Biochemist: The target is a haloacid dehalogenase superfamily enzyme, subfamily IA, from Thermotogae: MYDYVIWDFGGTLFDTYPAAAKVFQEVLEKYDVKASIDEILEKLKESTSKAASYFVNKYKLKNGFLEDFYRIENLLQPEKQPPFDNAKEICVKINRNGGSNFLFSHRSNYSMTKLLNYYNMLDLFSEIVSADSGFARKPDPQAIMYIIDKYGLERERVLTIGDREIDIEAGKRAGIATCLFNPDKDFVKTSADFVLTSLSQVPSVLQVCNRFSGCEGDD

The starting nanobody, numbered sequentially along its chain, is: QVQLQESGGGLVQAGGSLRLSCTTSGFTSSEIVGSWFRQAPGEEREFVGAISWRSGKTDYADSVKGRFTISRDNAKNTFYLQMNSLKTEDTAVYYCAAAENTLPNIINPSTYDYWGQGTQVTVSS

Structural biologist: All structures and binding effects here come from computation rather than measurement.

Biochemist: In the binder's CDR2, S52 hydrogen-bonds to target D186 and rests against target F187. Is binding enhanced by S52→N?

Structural biologist: Yes, predicted binding is enhanced, and this mutant becomes the parent. Asparagine keeps both contacts, while binder L103 loses touch with target T197. The longer amide may meet the aspartate more comfortably, though the contacts alone don't explain the gain.

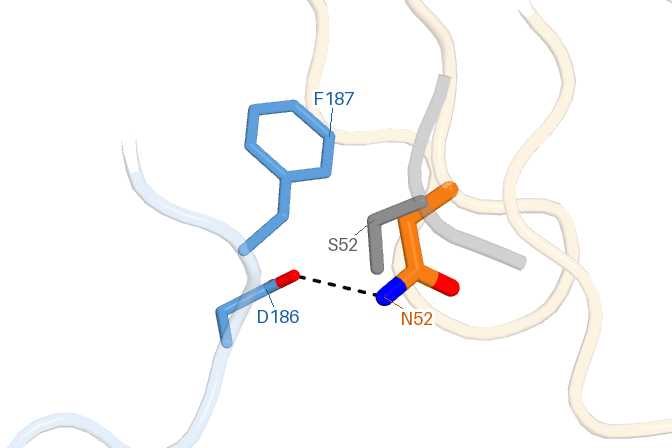
S52→N beside target D186 and F187, with the old side chain gray, the new one orange and target residues blue. Each close-up shows one of several predicted models, with close polar atoms joined by dashes; only those that persist from model to model count as bonds in the text.

Biochemist: Binder I106, in CDR3, lies against target F187, V188 and K189, and its backbone bonds to that of V188. Does I106→L disrupt association?

Structural biologist: No, modelled association is essentially unaffected, so the parent stays. Leucine keeps these contacts except the packing against V188. Binder F47 now meets target K189, but binder N52, S55 and K57 lose hydrogen bonds to the target. Another branched hydrocarbon seems an adequate substitute.

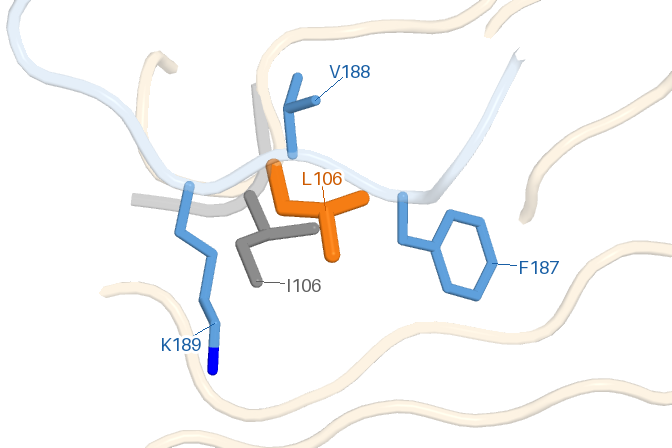
I106→L with target F187, V188 and K189.

Biochemist: Binder P104, also in CDR3, shares a backbone hydrogen bond with target V188. Does P104→R reduce affinity?

Structural biologist: Yes, predicted affinity falls sharply, and proline stays. The mutant cannot be placed reliably on the target. A long, charged side chain may be hard to accommodate where the two backbones meet.

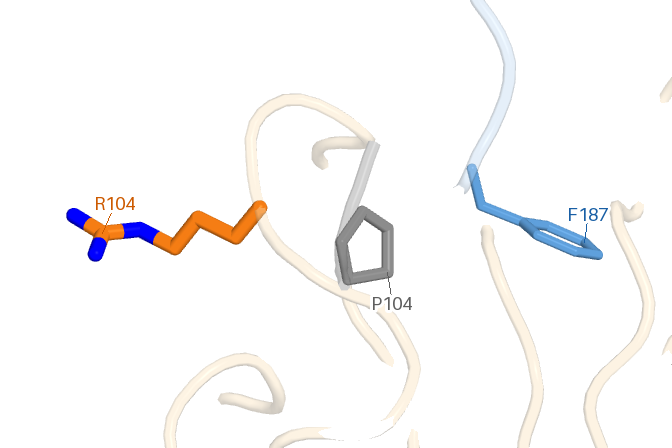
P104→R laid onto the parent's pose, near target F187.

Biochemist: Further along CDR3, I107 leans on target K189 and T190. Estimate whether I107→G improves, impairs or maintains binding.

Structural biologist: It is expected to impair binding, so the change is dropped. Glycine makes no lasting target contact. Removing the side chain probably costs packing and loosens the binder's loop.

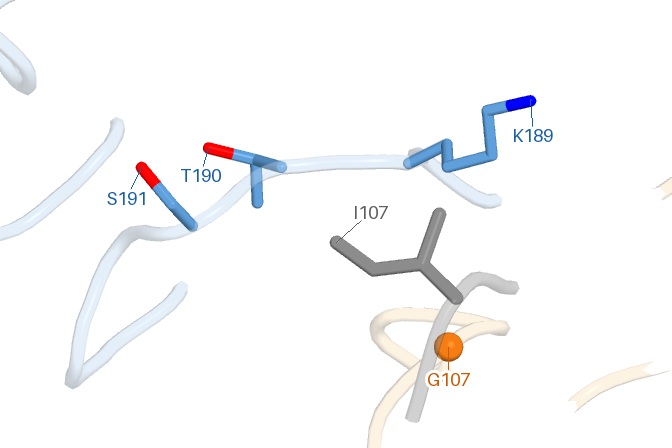
I107→G with target K189, T190 and S191.

Biochemist: Back at binder P104, with its backbone bond to target V188, what does P104→T do to the strength of the complex?

Structural biologist: Nothing notable in the prediction, so the parent stands. The bond survives, binder T102 gains a backbone bond with target F187, and binder L103 regains target T197. Compact threonine apparently fits, though the extra contacts bring no clear benefit.

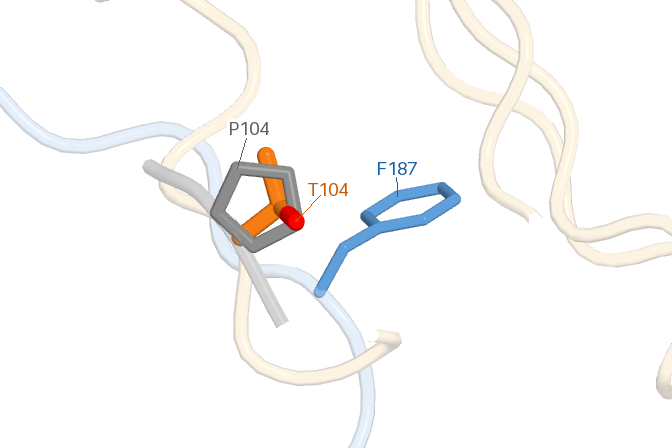
P104→T near target F187.

Biochemist: Binder S55, in CDR2, hydrogen-bonds to target D186. Is binding enhanced by S55→N?

Structural biologist: No, computed binding is greatly diminished, and serine is retained. No dependable bound arrangement emerges. Asparagine can also donate hydrogen bonds, so the trouble may be its greater size or different geometry.

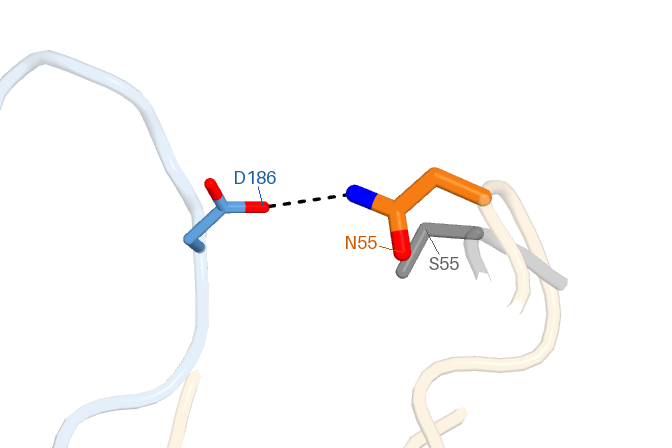
S55→N beside target D186.

Biochemist: Binder I106 still touches target F187, V188 and K189. Does I106→K disrupt association?

Structural biologist: Yes, association is predicted to be severely disrupted, leaving no trustworthy complex, and isoleucine stays. Lysine would put a flexible, positively charged chain beside the target's phenyl ring and its K189, plausibly a poor match for both.

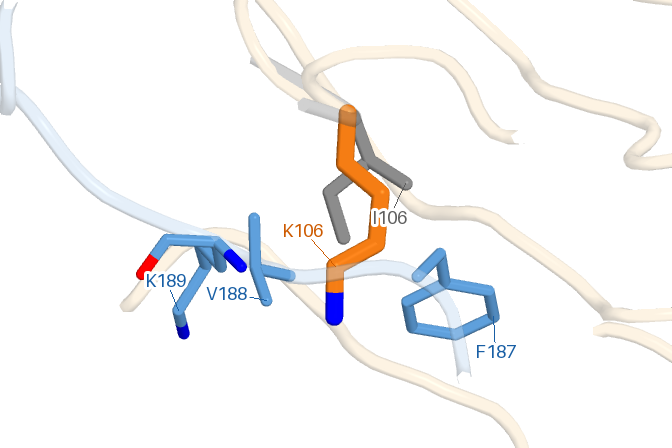
I106→K overlaid on the parent's pose, with target F187, V188 and K189.

Biochemist: In CDR2, K57 lies along target D186 and F187 and hydrogen-bonds to the latter's backbone. Does K57→G reduce affinity?

Structural biologist: Yes, modelled affinity drops steeply, so lysine is kept. The mutant's placement is uncertain, but glycine has no side chain to supply either the packing or that bond, which probably explains the loss.

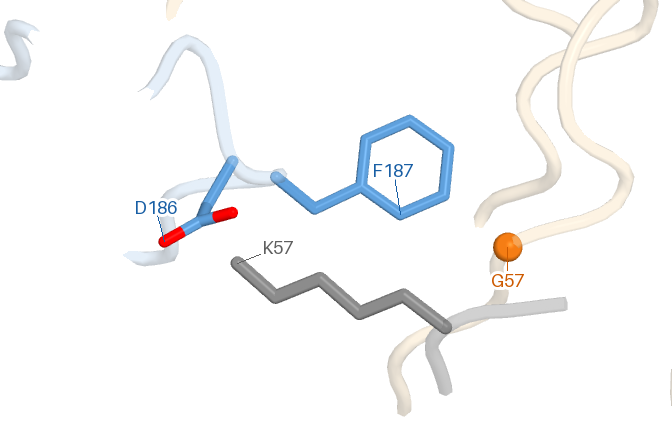
K57→G with target D186 and F187.

Biochemist: The parent still has P104, backbone-bonded to target V188. Would you estimate that P104→I improves, impairs or maintains binding?

Structural biologist: It likely improves binding, by this prediction, and joins N52 in the parent. The bond persists, binder T102 gains a backbone bond with target F187, and framework D62 forms a salt bridge with target K189. Threonine at 104 brings the same extra backbone bond without benefit, so the salt bridge or isoleucine's nonpolar bulk may matter more.

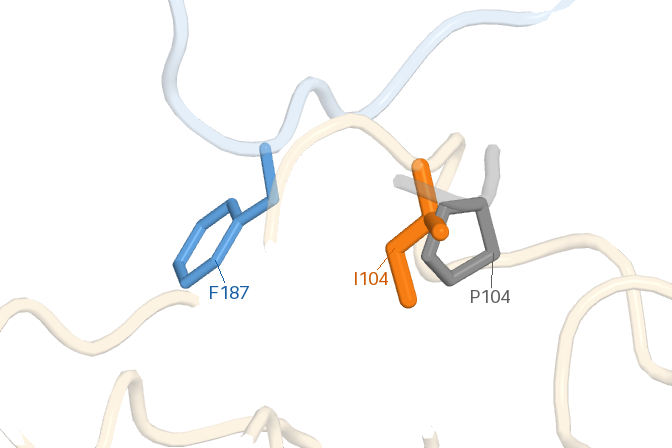
P104→I near target F187.

Biochemist: Binder A50, in CDR2, only grazes target F187. What does A50→V do to the strength of the complex?

Structural biologist: It weakens the predicted complex greatly, and alanine remains. There is no convincing binding mode to inspect. Valine's two extra methyl groups might crowd the target's ring or the binder residues around it.

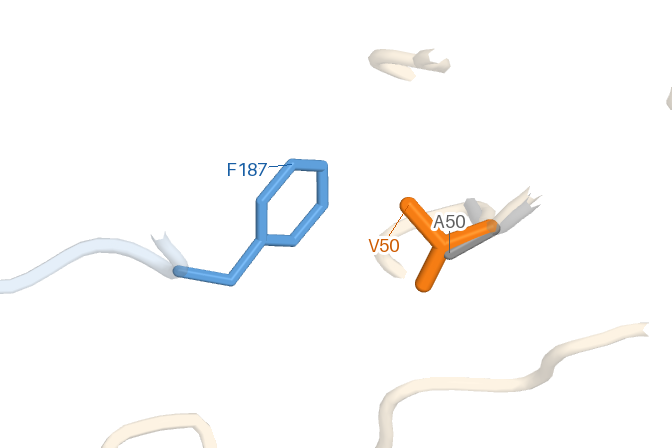
A50→V superimposed on the parent's pose, beside target F187.

Biochemist: Return to binder K57, which contacts target D186 and F187 and bonds to the target backbone. Is binding enhanced by K57→M?

Structural biologist: No, expected binding is much diminished, with no reliable placement, so the parent is unchanged. Methionine offers a long chain but no charged amine. Taken with glycine, this suggests that lysine's hydrogen bond, or its charge near target D186, matters beyond simple packing.

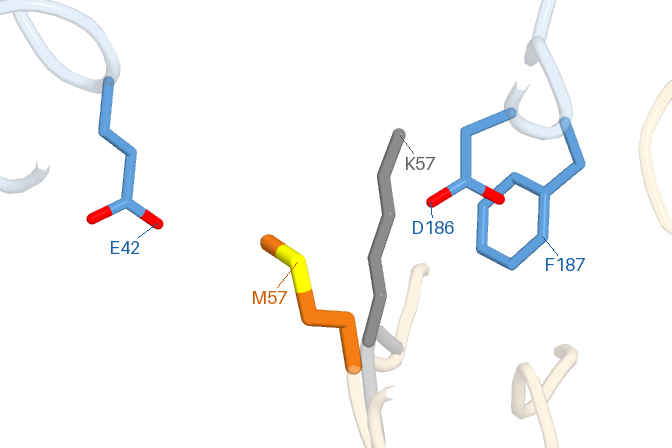
K57→M laid onto the parent's pose, with target E42, D186 and F187.

Biochemist: In CDR3, N105 touches target V188 and hydrogen-bonds to the backbone of target T190. Does N105→K disrupt association?

Structural biologist: Yes, computed association is weaker, and asparagine stays. Lysine instead contacts target T190 and V195 and bonds to the backbone of target A192, while binder L103 picks up target T197. These contacts apparently fail to make up for the shorter amide's fit against the target loop.

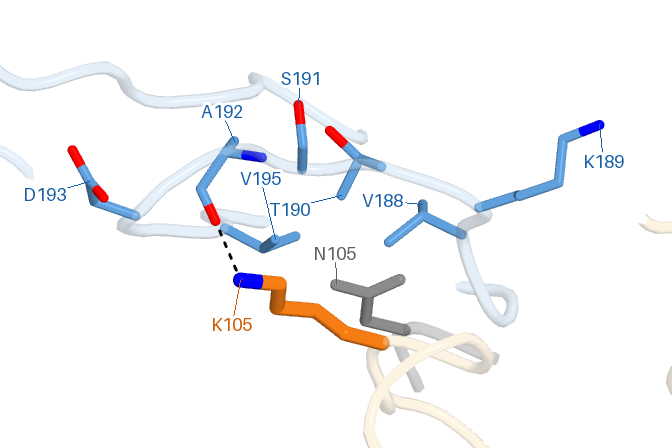
N105→K with target V188 through D193, and V195.

Biochemist: Binder T102, in CDR3, now pairs its backbone with that of target F187. Does T102→I reduce affinity?

Structural biologist: No, predicted affinity increases, and this mutant becomes the parent. The backbone bond holds, and binder L103 gains contact with target T197. Isoleucine keeps threonine's branching while adding nonpolar surface, which may help seat CDR3, although no new contact of its own accounts for the gain.

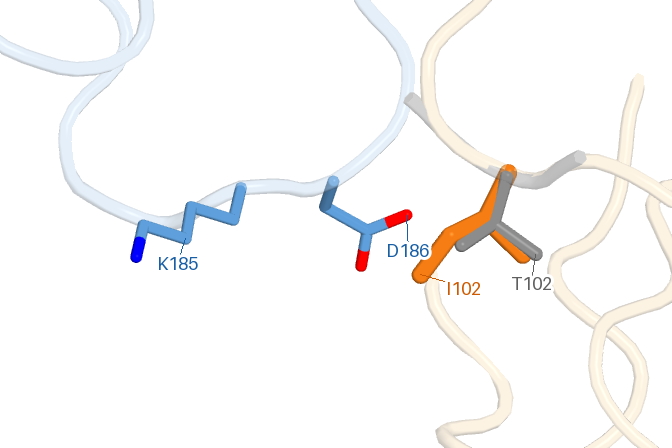
T102→I near target K185 and D186.

Biochemist: In this parent, I106 sits against target F187 and K189 and keeps its backbone bond with target V188. Estimate whether I106→M improves, impairs or maintains binding.

Structural biologist: It is expected to impair binding severely, so isoleucine is retained. No credible docking emerges. Since leucine is tolerated and neither lysine nor methionine is, the position seems to need a branched shape as well as hydrophobicity.

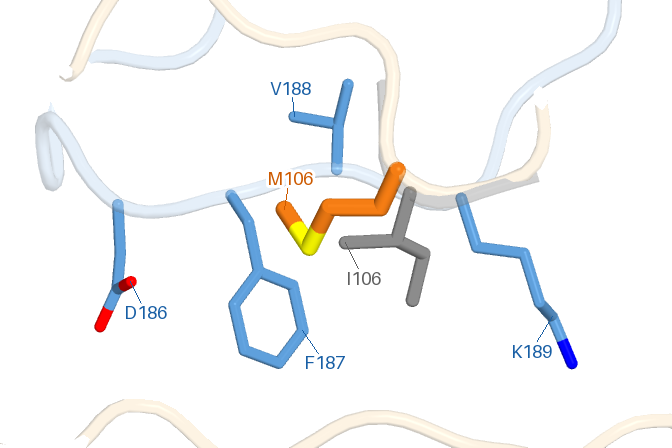
I106→M overlaid on the parent's pose, with target D186 through K189.

Biochemist: Which design ranks highest overall?

Structural biologist: The one carrying S52→N + P104→I + T102→I. Its predicted binding is far better than the starting nanobody's, with moderate confidence in the modelled interface. Its sequence is: QVQLQESGGGLVQAGGSLRLSCTTSGFTSSEIVGSWFRQAPGEEREFVGAINWRSGKTDYADSVKGRFTISRDNAKNTFYLQMNSLKTEDTAVYYCAAAENILINIINPSTYDYWGQGTQVTVSS

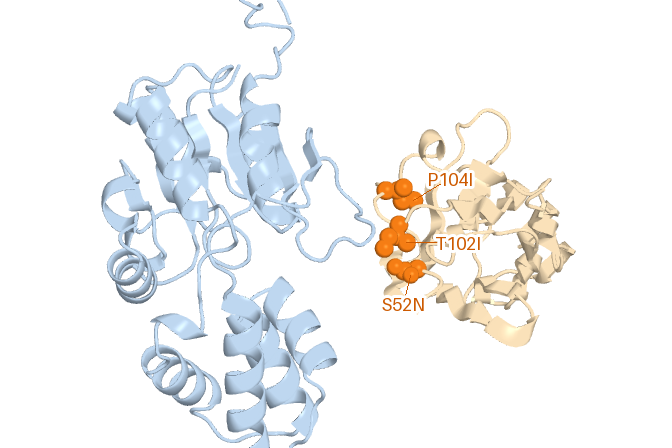
The final complex, with the target pale blue, the binder pale orange and side chains that differ from the start as orange spheres.

Biochemist: What does this target want from a binder?

Structural biologist: The predictions favor a grip on the target loop from K185 to T190. Target F187 is surrounded by binder V33, N52, K57, D59 and I106. Target K189 forms salt bridges with binder D59 and D62 and a hydrogen bond with the backbone of binder Y60.

In CDR3, they favor isoleucine at 102, 104 and 106, whose backbones bond to the target's, with leucine tolerated at 106 and proline or threonine less effective at 104. Asparagine suits 105, and 107 benefits from a side chain that can pack. In CDR2, they favor asparagine at 52 and lysine at 57 beside target D186, with small residues at 50 and 55.

They argue against enlarging those two small residues, removing the amine at binder position 57, using glycine at 107, putting methionine at 106, or placing long, positively charged side chains at 104 through 106.